The starting design was a helical minibinder of 77 residues, and it had no reliably defined position on its target, a YbjN domain-containing protein from Schaalia cardiffensis.

Target: MGEQQPEAPEGEAASSEEEPKAPTFTDFTVRPVTIERLGLLFDSFGWKWSLDDDGDIASRWNGHNFYFRMVGAHHDVLSVVGFWKGTPREDQREEVMFRIEEWHRTHLWPTCALREVNGELESLAELNLDVEMGMTDQQLYTQCRCALGTTLEFFDELNEHLGVPESDDEGRDSSES

Starting binder: MSEELRFRAASVLNVIINALMDDKQEVPNLLDYMDKIKEKDPELYEIAINLAKAYLEEHPKEKERALKLIEEAKKER

Backbone model:
Amino acid sequence: MGEQQPEAPEGEAASSEEEPKAPTFTDFTVRPVTIERLGLLFDSFGWKWSLDDDGDIASRWNGHNFYFRMVGAHHDVLSVVGFWKGTPREDQREEVMFRIEEWHRTHLWPTCALREVNGELESLAELNLDVEMGMTDQQLYTQCRCALGTTLEFFDELNEHLGVPESDDEGRDSSES
Amino acid sequence: MSEELRFRAASVLNVIINALMDDKQEVPNLLDYMDKIKEKDPELYEIAINLAKAYLEEHPKEKERALKLIEEAKKER
């Protein structure tokens, strides 16, 4: 999963979580991709999820919010978008932009971005998959794992370089002087 | 048009690379997927194949492994 880059990355996923083993697949039928089908598949993968107000699948991974949506003029594109759990400060804008540019130079996926919403910065990443011709259950599993895994690797880079707090006692106690 | 074709080609490339590099058990399904693309959209197929070839040329060890996996999967069909 972490070996998608054009150059051989050394990102030998140090983030190997003790995940349950991959599901066993016995149905190799290519089927249309729909949110309803994805929800059933996530259940079979053991992945927790919910529907948001727009009817998209929402799922939380390592504290980051991910959304799985069918988009495109004919709902034939599966969009997987993750939002970094941290909130970049304005003085971190250039660092985030540098990390994004470096990621794109060394990785094919995901597409990473920094945007401003209501005066606050947020970083996100998106992987879009053309599913017009449908996919088997196993193809969908592999692609969703890829989207999640590569995005989590990018977010780990952000955590490292922007000093995201571990979980709780963040930020405040670093202001000594 | 041109932007949509570029987007769809990148998506097909992602499927190709994932099967060849990270999930070799999917190579037979990759071949079936590519056959469908070739039948339905030959222009997309050609662009995606050319992108995949360019990627593999920059990764010669992975290219050797990928070609072996593809050949093995073709025997199984």

All structures and outcomes here were predicted computationally, not measured at the bench. Each mutant was made from the parent sequence, meaning the best binder up to that point, and compared with it.

## S11N/V15M

The double substitution S11N/V15M in helix 1 ranked worse and was dropped. Neither this mutant nor the starting design could be placed on the target with confidence, so contacts could not explain the difference.

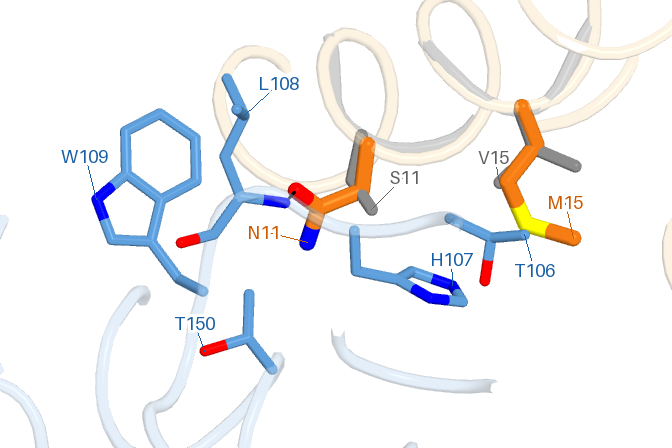
S11N/V15M near target H107, L108 and W109, with the old binder overlaid on the new pose, old side chains in gray, new ones in orange and target residues in blue. These views use one predicted model apiece and draw its polar contacts as dashes; the description keeps to bonds found in a majority of the models.

## A10K

A10K, also in helix 1, ranked far better and became the parent sequence. The binder now had a defined pose, in which K10 hydrogen-bonded to the backbone of target loop residue L108. Lysine offers a long reach and a donor group that alanine lacks, which may have helped locate the helix.

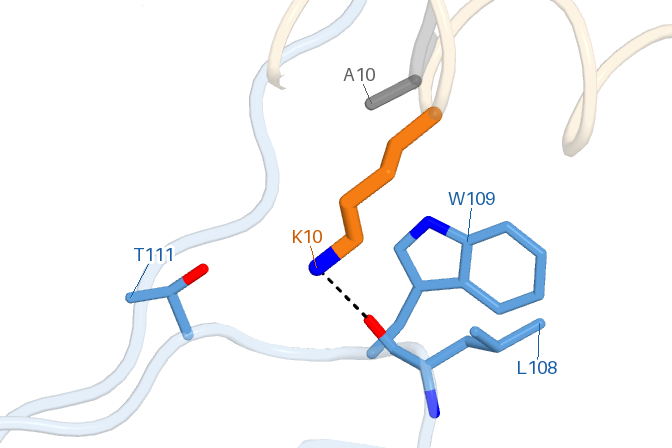
A10K beside target L108, W109 and T111.

## S11A

In the same helix, S11A was predicted to be very damaging. Binder S11 had hydrogen-bonded to the backbone of D130 in a target strand, and with alanine the placement became uncertain. This pose seemed to depend on the serine hydroxyl.

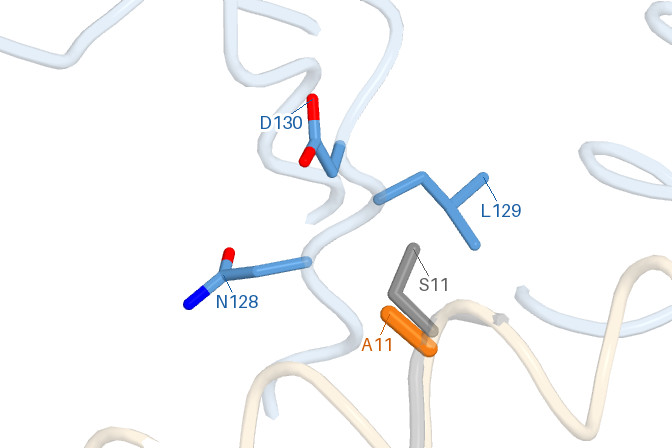
S11A overlaid on the parent pose, near target N128, L129 and D130.

## S11Q

S11Q also ranked far worse. The serine's bond to the target D130 backbone gave way to a complex with no clear arrangement. Glutamine can form hydrogen bonds, but was probably too long to make this one so close to the strand.

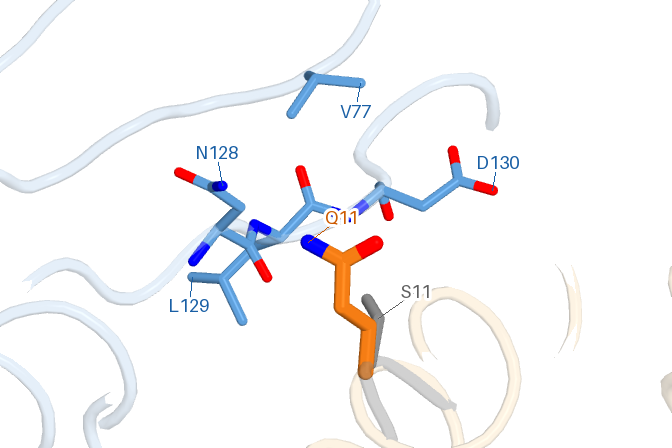
S11Q overlaid on the parent pose, beside target V77, N128, L129 and D130.

## E26T

The helix 2 substitution E26T ranked far below the parent sequence. Binder E26 had rested against target F28, T136, Q138 and Q139, hydrogen-bonding to T136, whereas the mutant had no dependable pose. Short, branched threonine presumably could not span the same distance.

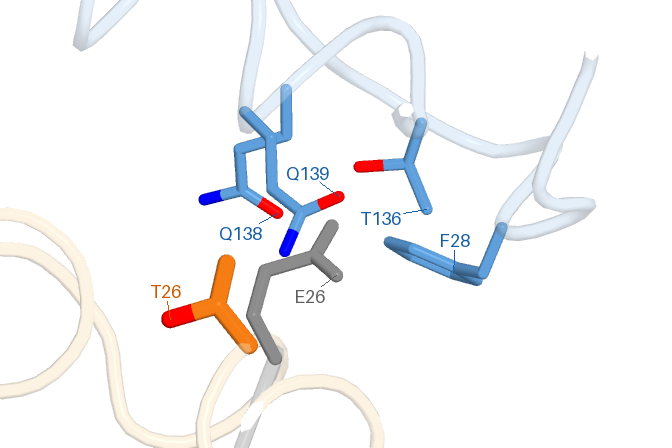
E26T with target F28, T136, Q138 and Q139.

## Q25R

One position earlier, Q25R was predicted to be strongly damaging. Glutamine had lain against target F28, while arginine only grazed target Q138. Binder K10 and K40 gained contacts, but E26 lost its packing against target T136, and binder N29 its bond to the target F28 backbone. The larger, charged side chain may have unsettled this end of helix 2.

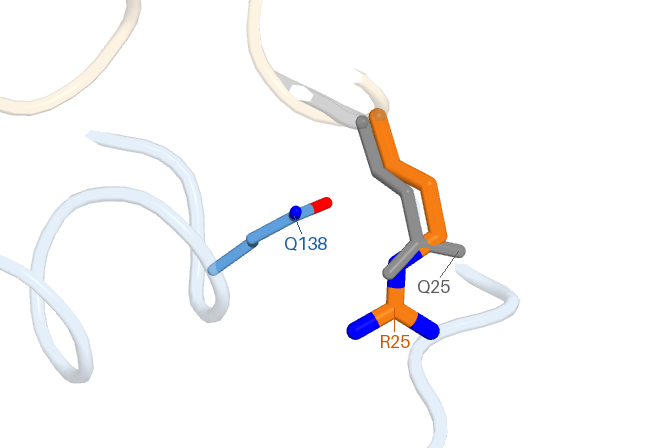
Q25R near target Q138, with the old binder overlaid on the new pose.

## N14H

Back in helix 1, N14H ranked far worse. Histidine kept the asparagine's contacts with target W109 and L129 and its hydrogen bond to Q143, and added L127, so the local contacts did not explain the drop. Binder N18, D23 and Q25 all lost packing, suggesting that fitting the ring had a cost elsewhere.

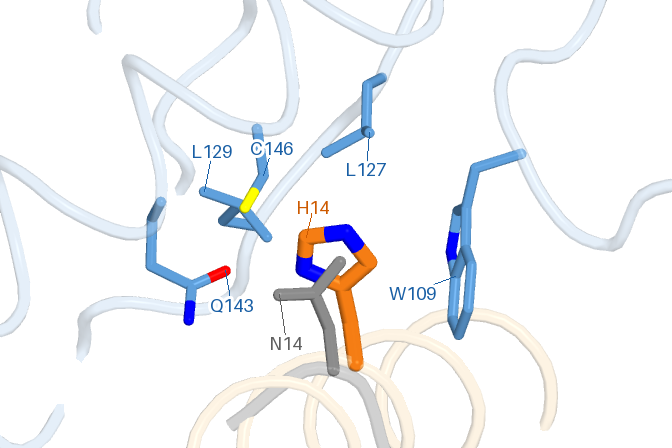
N14H among target W109, L127, L129, Q143 and C146.

## R8N/N14F

Together, the helix 1 substitutions R8N/N14F were predicted to be severely damaging. They removed the charge that paired R8 with target D130 and the amide that bonded N14 to target Q143, and the binder could no longer be placed reliably. Either change could have been responsible.

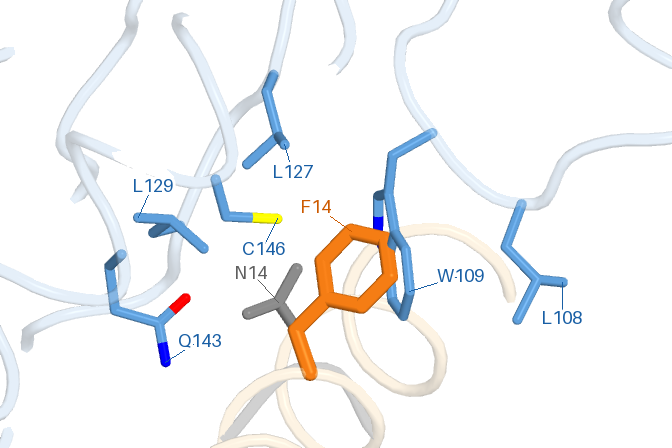
N14F from the double mutant, overlaid on the parent pose near target W109, L129 and Q143.

## F7Q/K10N

Another helix 1 pair, F7Q/K10N, ranked far worse. Binder F7 had covered target V77, N128, L129 and D130, while K10 had reached the target L108 backbone. The mutant had no settled position, plausibly because it lacked the aromatic ring, the lysine's reach, or both.

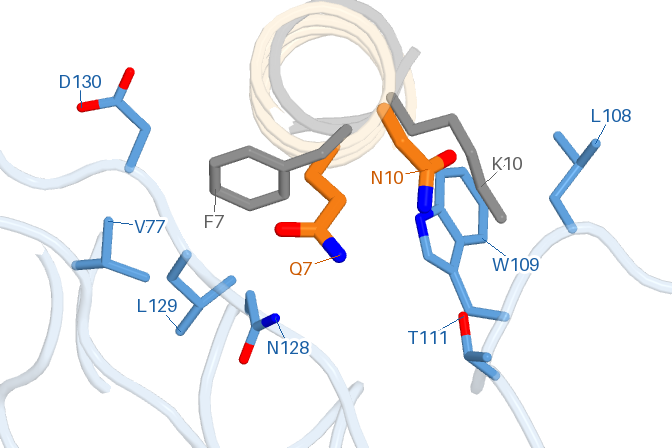
F7Q/K10N with target V77, L108, W109 and N128 through D130.

## D23N

D23N, in the loop after helix 1, ranked worse. Like aspartate, asparagine hydrogen-bonded to target Q138 and T142, but it no longer packed against T142. Helix 1 gained contacts, while helix 2 lost some with target T136 and F28. The charge may have helped position the loop, although the contacts gave no clear cause.

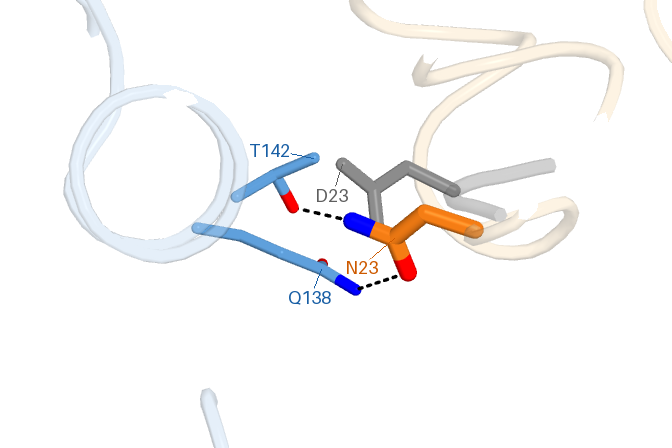
D23N next to target Q138 and T142.

## F7Y

Though it added only a hydroxyl, F7Y in helix 1 was predicted to be very damaging. Phenylalanine had sat on target strand residues V77 and N128 through D130, and tyrosine left the pose uncertain. The site probably offered the hydroxyl either too little room or no bonding partner.

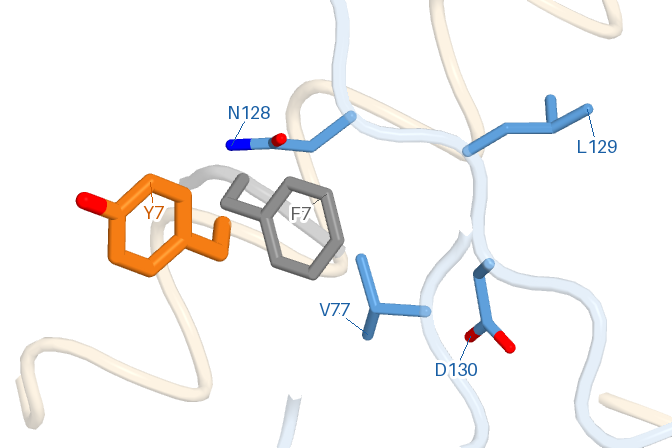
F7Y beside target V77, N128, L129 and D130.

## N18M

N18M in helix 1 was predicted to be advantageous and joined A10K in the parent sequence. Asparagine had touched target T142 and hydrogen-bonded to Q143. Methionine instead nestled among target W109, L127, L129, Q143 and C146, a largely hydrophobic patch that likely suited its flexible, nonpolar chain.

The binder also shifted. Its E4 gained a hydrogen bond to the target A73 backbone, F7 reached target V71, and R8 formed a salt bridge with target D76. Meanwhile, the binder's S11 side chain gave up its bond to the target D130 backbone.

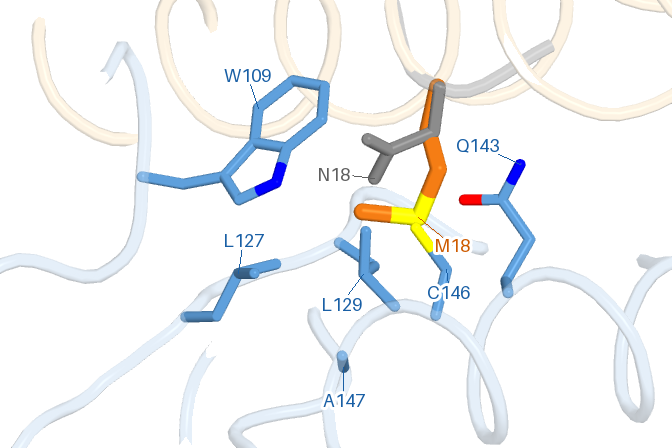
N18M among target W109, L127, L129, Q143 and C146, with the old binder overlaid on the new pose.

## N29R

Against this new parent sequence, N29R in helix 2 ranked far worse. Asparagine had leaned on target Q139, but arginine found no consistent partner. The binder moved, and helix 1 lost contacts with target L108 and W109, suggesting that the long, charged side chain did not fit the previous arrangement.

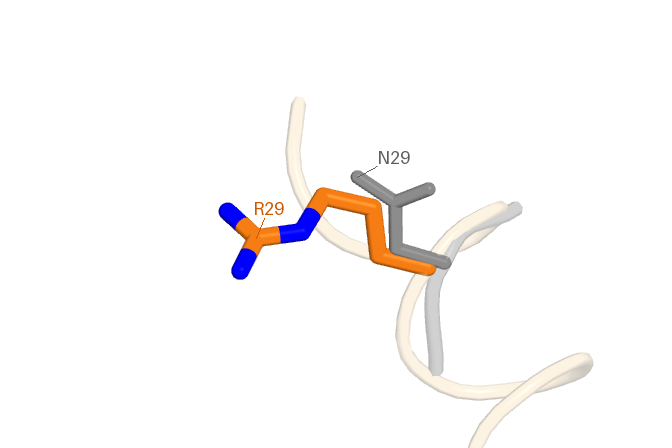
N29R with the old binder overlaid on the new pose and no target residue near enough to draw.

## R8I/D23S

R8I/D23S, spanning helix 1 and the following loop, was predicted to be highly damaging. Binder R8 had formed salt bridges with target D76, D130 and E132, whereas D23 by now only brushed target Q138. The mutant lacked a trustworthy pose. Facing an acidic cluster with isoleucine seemed the likelier cause, but the substitutions were not tested separately.

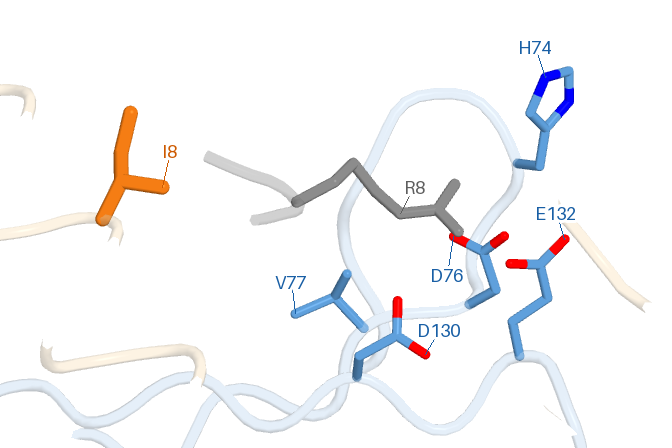
R8I from the double mutant, overlaid on the parent pose near target D76, D130 and E132.

## M18Q

With M18Q in helix 1, the design ranked far worse. Glutamine left the methionine's patch around target W109, L127 and L129 and lay against T142, as asparagine had. The pose shifted, restoring the bond from binder S11 to the target D130 backbone and losing contacts with target A73, V71 and E132. Since glutamine and methionine are similar in length, nonpolar character was probably what mattered.

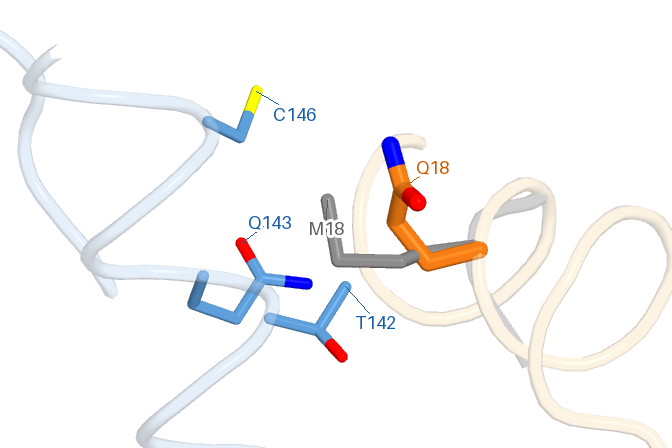
M18Q near target T142, Q143 and C146, with the old binder overlaid on the new pose.

## Y33K

Y33K in helix 2 was predicted to be severely damaging. Tyrosine had hydrogen-bonded to both the backbone and side chain of target D130 and rested against M133. With lysine, no clear pose emerged. A flexible amine apparently could not replace a hydroxyl held on a rigid ring, even beside an acidic residue.

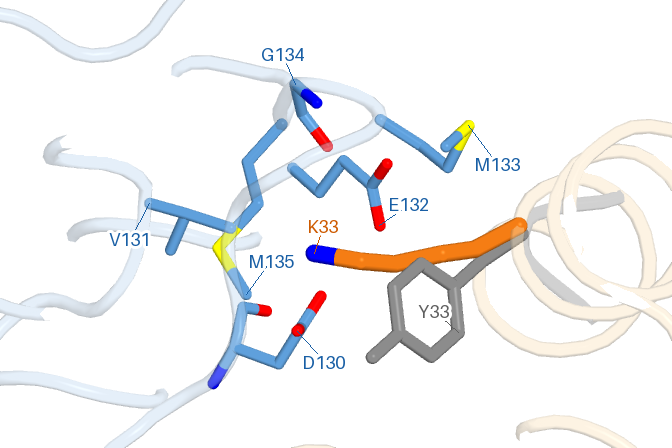
Y33K overlaid on the parent pose, alongside target D130 through M135.

## S11A/D22A

The helix 1 pair S11A/D22A ranked better and was kept. A11 preserved the serine's packing against target V77 and N128 through D130, along with a backbone-to-backbone hydrogen bond to D130. A22 gave up the aspartate's salt bridge with target R145 and only skimmed T142 and C146. Elsewhere, binder V15 gained contact with target Q143, while K10 and Q25 of the binder lost their bonds to target L108 and Q138, respectively.

S11A had ranked far worse earlier, when the hydroxyl bonded to the target, and the shift with N18M had probably made that group dispensable. Alanine also favors helices, but the contacts did not fully explain the gain, and neither substitution could be credited alone.

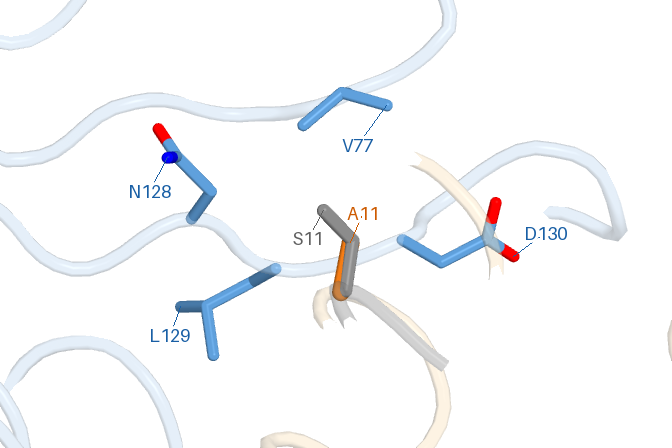
S11A from the double mutant, against target V77, N128, L129 and D130.

## The final design and what the target favored

The best design carried A10K/S11A/N18M/D22A. It ranked far better than the start and had a confidently predicted interface.

Final binder: MSEELRFRAKAVLNVIIMALMADKQEVPNLLDYMDKIKEKDPELYEIAINLAKAYLEEHPKEKERALKLIEEAKKER

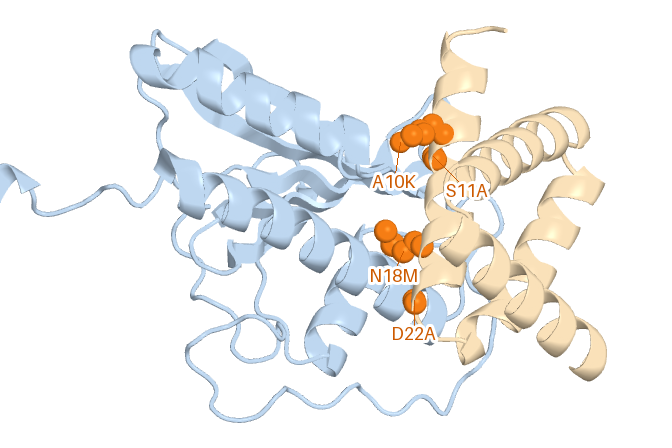
The final complex, with the target in pale blue, the binder in pale orange and side chains that differ from the start as orange spheres.

The predictions favored a binder with helix 1 laid along target residues L127 to D130. That helix did best with phenylalanine at position 7 against target V71 and V77, arginine at 8 facing the acidic cluster, and methionine at 18 in the hydrophobic patch by target W109. Position 11 called for a small side chain, with alanine accepted in the pose that came with M18, and position 14 fared best as asparagine. Lysine at 10 first brought a defined pose, although its hydrogen bond did not persist.

On helix 2, the predictions favored keeping glutamine at 25, glutamate at 26 and asparagine at 29, near target Q138 and Q139, and tyrosine at 33 against target D130 and M133. They argued against polar groups at 7 and 18, longer side chains at 11, rings at 14, threonine at 26, and positive charges at 25, 29 or 33.